# A minibinder against the loops of a Prolixibacter phosphatase domain

A site made mostly of loops poses a mixed chemical problem: nonpolar side chains, charges and exposed backbone groups lie side by side, and a binder must compensate for the water it displaces from each. The site here belongs to a PPM-type phosphatase domain-containing protein from Prolixibacter, and the binder is a 74-residue minibinder. All structures and outcomes described are computed predictions, not experimental measurements.

Target sequence: MGKAEKHKYLGEKRKLSYITGSVKGIQRERNQDRVYILDEPGYHLFIIFDGVSSYPESYRYIETFMEFLEEYHHEWLGKEKNGLGQLLYLAYLHCRKTFVAGSTTISALFIPDEKQLPEMISIGDSRIYAFRRKNMVSLTEDDNVPEMPNILTRWVGHDYLSAEDFRPVEVAIDKQFLLCSDGFYSVMEQSHEAFYPTLKLPELERVREELHRLMEGNNSDDASYILVRMG

Starting binder: MEEKLLKIAGESKNPKAVKEGKRLVSMLMDVAKKGFTLEVVREDGERVLFKDATPEERERYAVKILEQYLKKYQ

Predicted structure:
């Protein structure tokens, strides 16, 4: 009886809590950001979508993408070897095949069972931060033009993405993660001294309340976040 | 426009810059065909959609975008 256990049992679901927020930009007619969360028995998946508002089909594009994830995530996630990249790439291909014209960024954080490391996929200029003992650091690199940050160089919706663009990056377990759209971090970067202590407040509902106060009247663009605390 | 942009991307000394620059060129050409949301700023300050700009305006702005992008690899 060798180690029949080469097919190791899945670990237990990691303990975490989270809050989200999404507010329309002052300059926007409609909020084109979306927050998507899968909270399943063996894993979590957290996604920020930031749709381009001038593209008339971005809402439907994102909605179609999310419908694909909702229908098919069990075929790829919650496995000994998870297929996050394959799932998102197939969702992209599905949206292309259905001729839904749209444009969105995606920043996805996958928290699998305890035996596996988290993974991320980020396409565009939405961001994922990890919190270290004394600071927060971006885990992602913006896909935009230097000194012209409003010009994306990569986004979900154009024809030139391949499976390689959806290759997950393993990330270390940290105490806290922040996923956010540029409408959120643009305000945060201008007021870091207020935001950082707020993001560290011990009660998540207090974090949500204070973040709303800090953002209100200050976000020209749609602003969305997911704050994830491990433990 | 595409030929000029590919020449500019191909002149980079960094192999990664050549690859990523050519990828950006492909994206810009697709956007030009499909009605990109990118705005071009004209000489008088007017903002127009890339697809509504003149061929010369599109080329000038696409060159500007590509050259700014390639600075990332310098």
């Amino acid at each position: 009886m060798g180690k029949a256990e080469k097919h190791k049992y899945l670990g237990e679901k990691r303990k975490l809590s989270y809050i989200t927020g999404s507010v329309k930009g002052i300059q926007r007619e409609r909020n084109q950001d979306r927050v998507y969360i899968l909270d399943e028995p063996g894993y979590h998946l957290f996604i920020i979508f930031d749709g381009v508002s001038s593209y008339p089909e971005s809402y439907r594009y994102i909605e179609t993408f999310m419908e694909f994830l909702e229908e098919y995530h069990h075929e790829w996630l919650g496995k000994e070897k998870n297929g996050l990249g394959q799932l998102l790439y197939l969702a992209y291909l599905h949206c292309r095949k259905t001729f839904v014209a749209g444009s969105t960024t995606i920043s996805a954080l996958f928290i699998p069972d305890e035996k596996q490391l988290p993974e991320m996929i980020s396409i565009g200029d939405s961001r994922i931060y990890a919190f270290r003992r004394k600071n927060m650091v971006s885990l992602t690199e913006d896909d935009n033009v230097p000194e012209m940050p409003n010009i994306l160089t990569r986004w979900v919706g154009h024809d030139y993405l391949s499976a390689e663009d959806f290759r997950p990056v393993e990330v270390a377990i940290d105490k806290q993660f922040l996923l956010c759209s540029d409408g959120f971090y643009s305000v945060m970067e201008q007021s870091h001294e207020a935001f950082y202590p707020t993001l560290k407040l011990p009660e998540l509902e207090r974090v949500r309340e204070e973040l709303h106060r800090l953002m209100e009247g200050n976000n020209s663009d749609d602003a969305s976040y997911i704050l994830v605390r491990m433990g | 426009m595409e030929e000029k942009l590919l020449k500019i991307a191909g002149e980079s000394k960094n192999p990664k810059a050549v690859k990523e620059g050519k990828r950006l060129v492909s994206m810009l050409m697709d956007v030009a065909k499909k009605g990109f949301t990118l705005e071009v700023v004209r000489e008088d300050g007017e903002r127009v959609l890339f697809k509504d700009a003149t061929p010369e305006e599109r080329e000038r702005y696409a060159v500007k975008i590509l050259e700014q992008y390639l600075k990332k690899y310098q």

The binder meets the target with helix 2, helix 3 and a loop following helix 2. Each variant is compared with the reference, the best design up to that point.

## The binder loop and the end of helix 2

T37→V leaves predicted binding about unchanged. In the binder loop, threonine rests against target V52, S54 and Y55, whereas valine, with a methyl in place of the hydroxyl, keeps only Y55. Binder K72 also loses its salt bridge to target E141. These contacts seem to count for little here, and the starting design remains the reference.

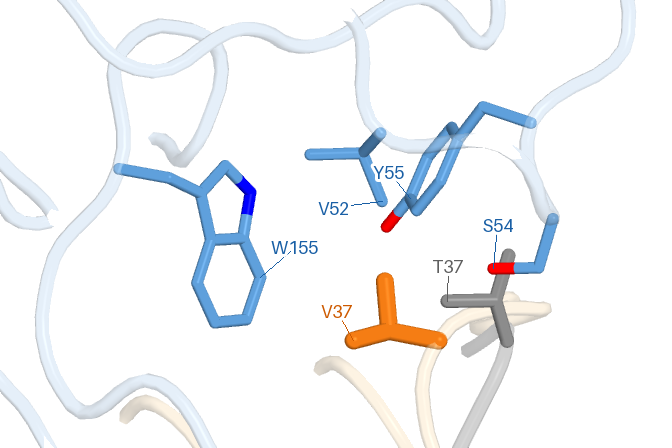
T37→V beside target V52, S54, Y55 and W155, with the old side chain in gray, the new one in orange and target residues in blue. The close-ups each come from a single predicted structure, whose polar contacts are dashed; the text counts only contacts that most of the models share.

With K34→R, predicted affinity stays about level. The helix 2 lysine only grazes target Y55 and D159, while arginine forms a salt bridge with D159. That gain may be offset elsewhere, since binder S26 leaves target Y160 and binder K72 parts from target E141. Lysine is retained.

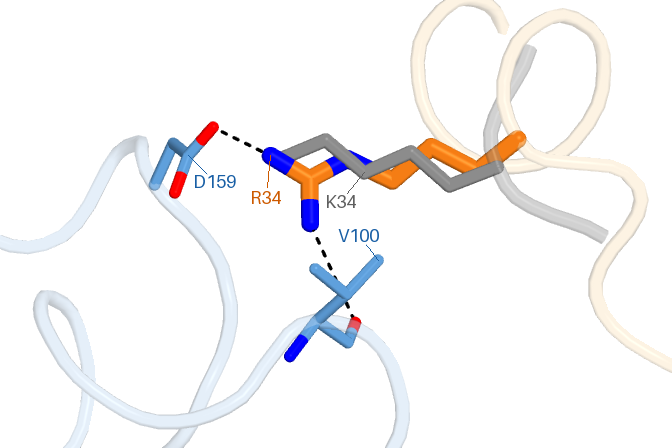
K34→R with target V100 and D159.

## The helical face around target T153 and Y160

R23→T/Y61→L is predicted to impair binding. In the reference, R23 on helix 2 pairs with target D165, despite lying near the like charge of target R154, and Y61 on helix 3 leans on target M148. The variant cannot be placed reliably on the target. Shorter side chains may fail to reach these partners, but the two effects cannot be separated.

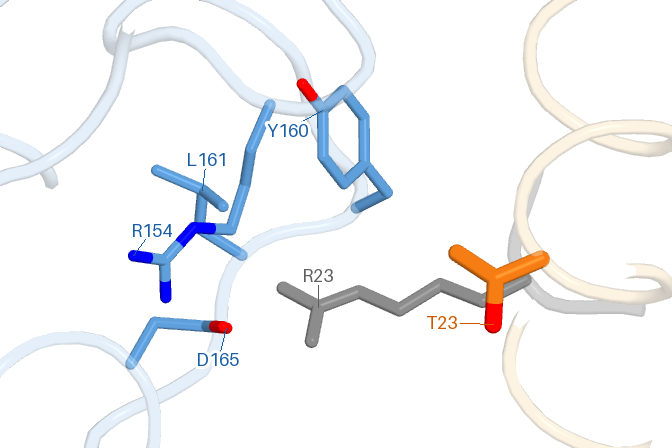
R23→T with target R154, Y160, L161 and D165.

The modelled interaction gets weaker with M27→T/G35→F. Binder M27 extends from helix 2 across target T153, R154 and H158, while G35 in the binder loop has no consistent partner. No dependable binding geometry emerges for the variant. Threonine may be too short, or the loop may need the backbone freedom of glycine. Neither substitution is kept.

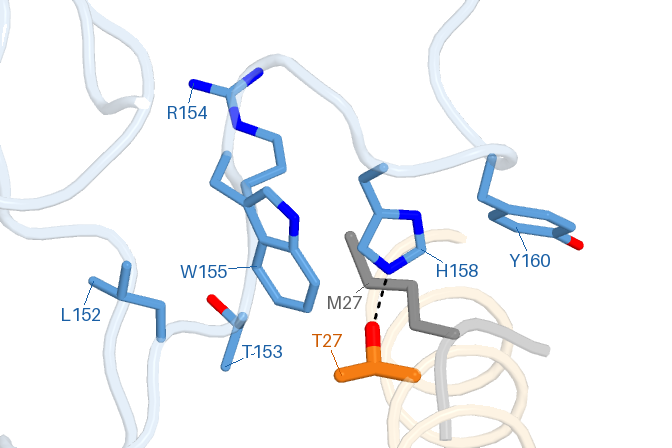
M27→T among target L152, T153, R154, W155, H158 and Y160.

L24→F increases predicted affinity. Leucine at this helix 2 position touches target T153, and phenylalanine reaches target V145 as well. The broader ring plausibly covers more nonpolar surface, enough to outweigh the packing that binder T37, L38 and Y69 lose against target Y55, I151 and V145, respectively. This variant becomes the reference.

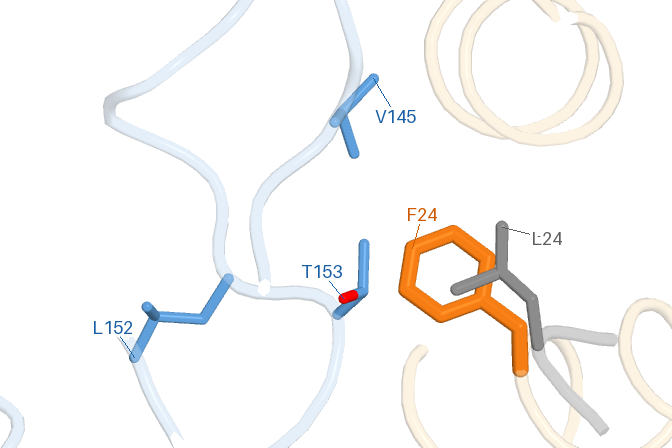
L24→F with target V145, L152 and T153.

After S26→D, predicted binding is sharply reduced. Serine on helix 2 lies against target Y160, and with aspartate the binder's placement becomes uncertain. A carboxylate is costly to strip of water beside an aromatic ring, and aspartate is also a poor helix former, so either property could contribute.

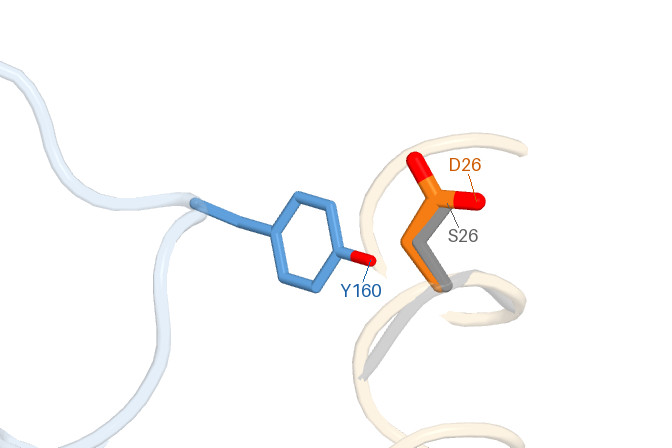
S26→D near target Y160, with the variant overlaid on the reference pose.

F24→Y/I65→S makes the modelled interaction much weaker. Binder F24 had covered target V145 and T153, and I65 on helix 3 had nestled against target M148 and I151. The variant yields no trustworthy complex. Both substitutions put a hydroxyl into a largely nonpolar contact, and serine also removes bulk, but the share of each is unknown.

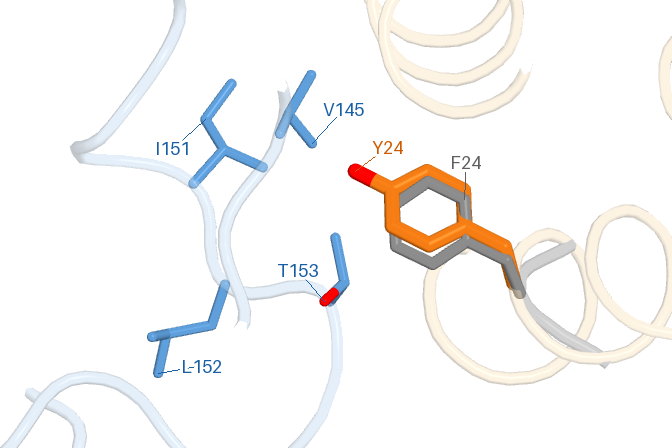
F24→Y, superposed on the reference pose, with target V145, I151, L152 and T153.

Predicted affinity decreases steeply with F24→N. A small polar amide replaces the binder's ring against target V145 and T153, and the binder no longer settles into a well-defined position. As a single substitution, this points more directly to a need for nonpolar bulk. The reference keeps F24.

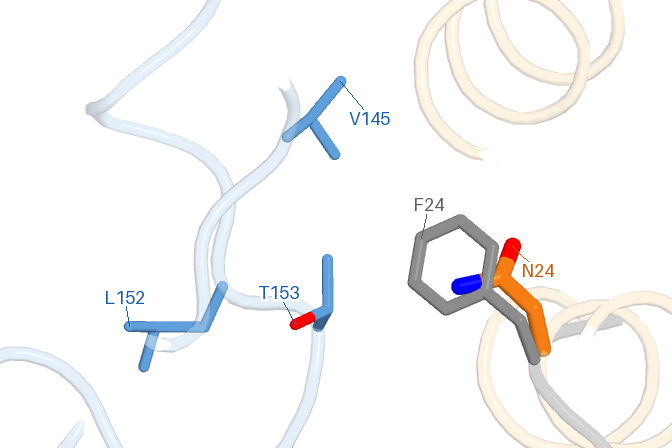
F24→N, placed on the reference pose, with target V145, L152 and T153.

## Around target S54 and Y55

K34→E/Q68→N is predicted to impair binding severely. In the reference, binder K34 lies along target Y55, while Q68 on helix 3 touches target M148 and hydrogen-bonds to target E147 and the P146 backbone. The variant's arrangement is too uncertain to read contacts from. Glutamate could be repelled by nearby target D159, and asparagine could be too short for the hydrogen bonds, but neither is tested alone.

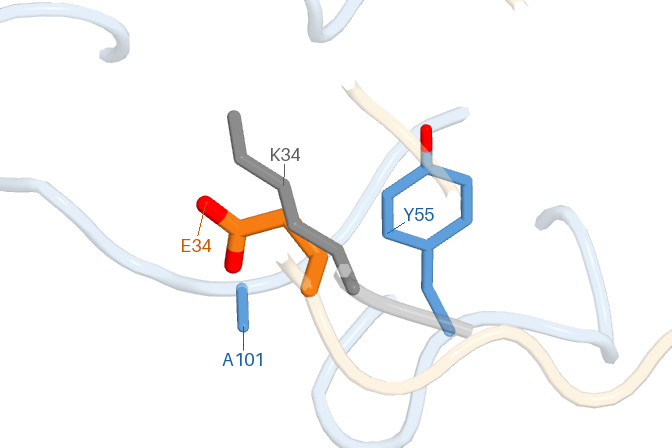
K34→E with target Y55 and A101, shown on the reference pose.

Predicted binding is improved by V31→Q/F36→E. On helix 2, valine touches only target W155. Glutamine keeps that contact, adds packing against target Y55 and hydrogen-bonds to target S54. In the binder loop, E36 rests on target P56 as phenylalanine did, and its backbone now bonds to that of S54. Satisfying this target loop's polar groups probably helps, though neither substitution can take the credit alone. Both pass into the reference.

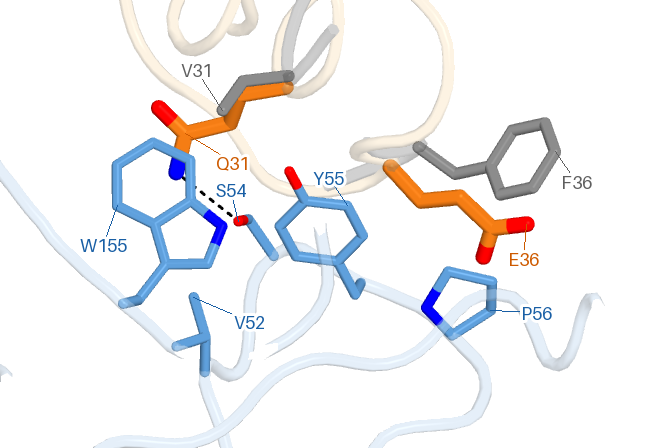
V31→Q/F36→E with target V52, S54, Y55, P56 and W155.

K34→M reduces predicted binding. Methionine lies on target Y55 just as lysine does, but its neighbours change: binder Q31 loses its hydrogen bond to target S54 and its contact with Y55, and binder E36 loses its backbone bond to S54. New packing by binder D30 on target Y160 and binder K64 on target M148 apparently fails to compensate, so K34 stays.

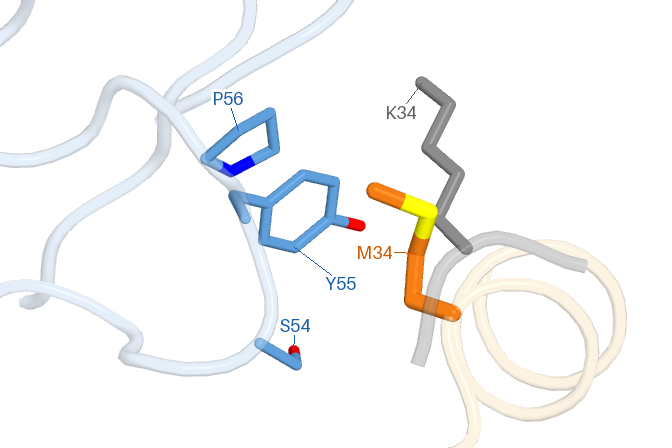
K34→M with target S54, Y55 and P56, the reference binder being overlaid on the variant's pose.

## Helix 3 and the target loop from V145 to I151

With Q68→K, the modelled interaction gets weaker. The binder's lysine forms a salt bridge with target E147 and still touches target M148, but gives up glutamine's contact with target V145 and its hydrogen bond to the P146 backbone. A neutral amide that engages both backbone and side chain seems to fit this loop better than a charge pair does.

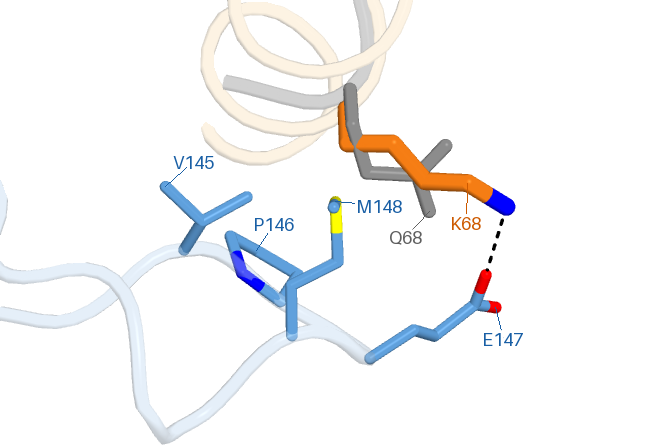
Q68→K facing target V145, P146, E147 and M148.

Y61→Q brings a large decrease in predicted affinity. The binder's tyrosine sits against target M148, whereas glutamine only skims M148 and I151. Across the interface, binder Q31 and E36 lose their hydrogen bonds to target S54, and Q31 leaves target Y55. Although binder K64 gains contact with M148, the ring may be needed to seat the binder as a whole.

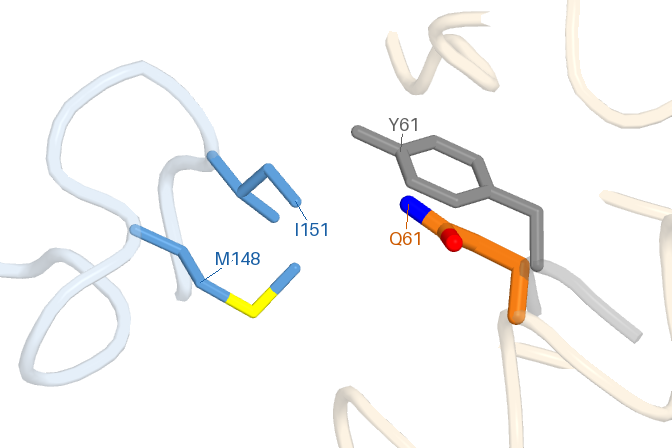
Y61→Q beside target M148 and I151.

For Q68→W/K72→Y, predicted binding is greatly reduced. The pair removes the binder amide that bonds to target P146 and E147, along with a lysine resting on P146, and no reliable bound arrangement results. The bulky rings may crowd this loop, or the lost hydrogen bonds may dominate. Helix 3 stays as it was.

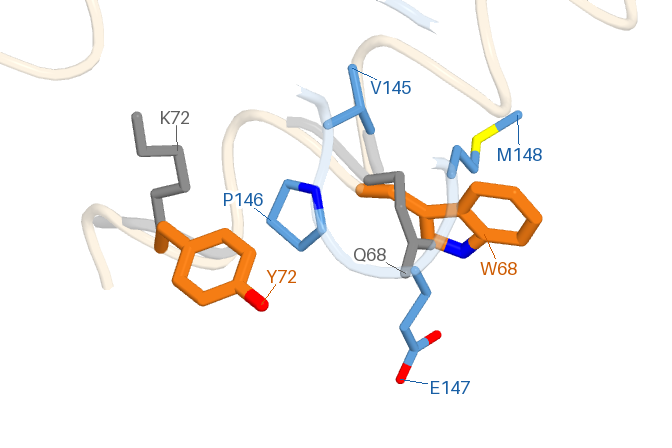
Q68→W/K72→Y, overlaid on the reference pose, with target V145, P146, E147 and M148.

## The middle of helix 2

F24→L, which restores the starting residue, makes the modelled interaction far weaker. Leucine keeps target T153 but loses V145, and the binder shifts. Binder D30 and Q31 lose their hydrogen bonds to target Y55 and S54, and binder R23 stops packing against target Y160. Target D159 gains a salt bridge from binder K34 but also meets the like charge of D30. The ring thus appears to set a position on which other contacts depend, and it is kept.

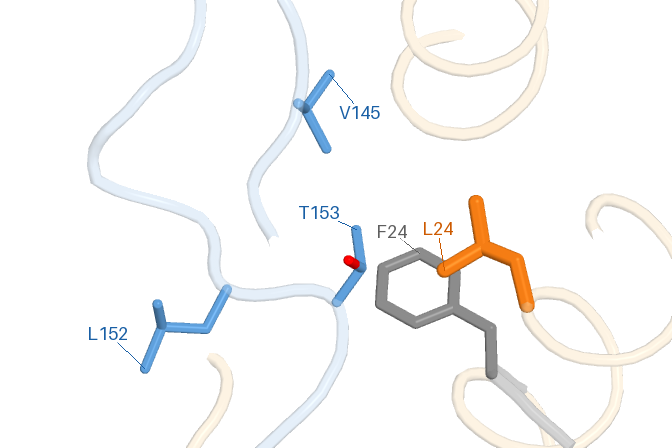
F24→L with target V145, L152 and T153.

M27→Q is predicted to impair binding markedly. The binder's methionine lies across target R154, W155 and H158. Glutamine still touches W155 and H158 and bonds to the target T153 backbone, while binder positions 26 and 27 gain hydrogen bonds to H158. The contacts alone do not explain the loss, though burying an amide may cost more than these bonds repay. M27 remains.

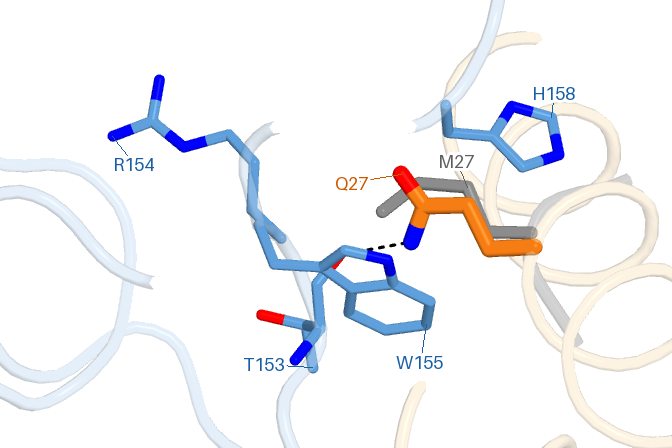
M27→Q among target T153, R154, W155 and H158.

With S26→L, the modelled interaction gets stronger. Like serine, the binder's leucine contacts target Y160, but it offers the ring more nonpolar surface and favors a helix, a reading consistent with the aspartate result. Binder Q31 gains a backbone hydrogen bond to target Y55 and binder L38 meets target S54, while binder R23 gives up its packing against Y160. The substitution is carried forward.

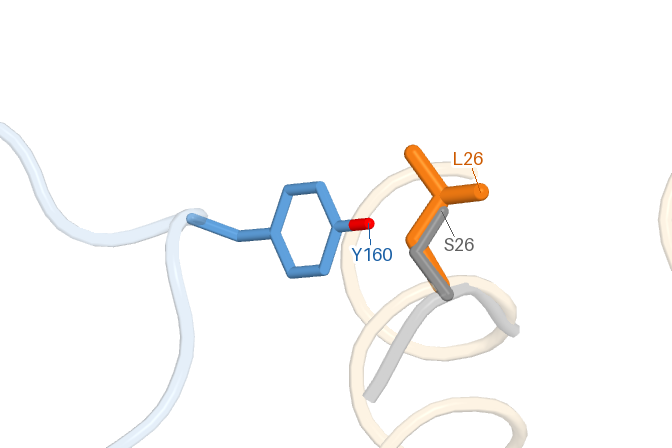
S26→L beside target Y160.

## The interface as a whole

The best design of the series carries L24→F/S26→L/V31→Q/F36→E. Its predicted binding is greatly improved over the start, and its interface is modelled with confidence.

Final binder: MEEKLLKIAGESKNPKAVKEGKRFVLMLMDQAKKGETLEVVREDGERVLFKDATPEERERYAVKILEQYLKKYQ

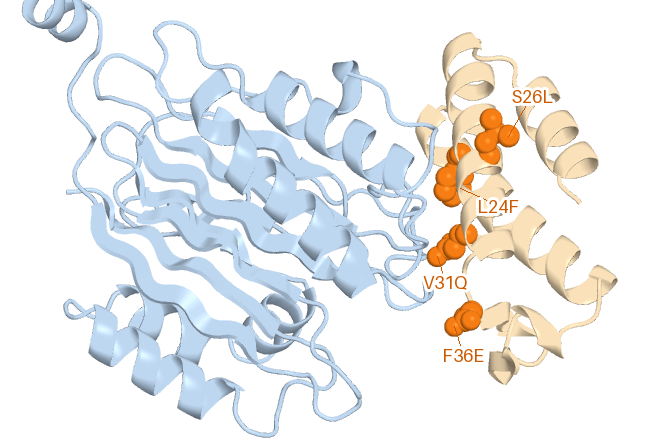
The final complex, with the target in pale blue, the binder in pale orange and side chains that differ from the start as orange spheres.

The predictions favor a nonpolar core on binder helix 2: phenylalanine at 24 against target V145 and T153, leucine at 26 on target Y160, and methionine at 27 across target W155, H158 and Y160. On helix 3, they favor aromatic Y61 against target M148, with I65 alongside, although I65 is only changed as part of a pair.

Around that core, they favor hydrogen bonds to the target's loops, from binder Q68 to target P146 and E147, and from binder Q31 and the backbone of positions 36 and 37 to target S54. Binder R23 supplies a salt bridge to target D165, though its own contribution is not isolated. In the starting design, position 34 tolerates arginine and position 37 valine.

The predictions argue against polar amides at binder positions 24, 27 and 61, a smaller side chain at 24, aspartate at 26, methionine at 34 and lysine at 68. They also disfavor gaining a salt bridge or hydrogen bond at the expense of core packing or an existing bond to the target's backbone.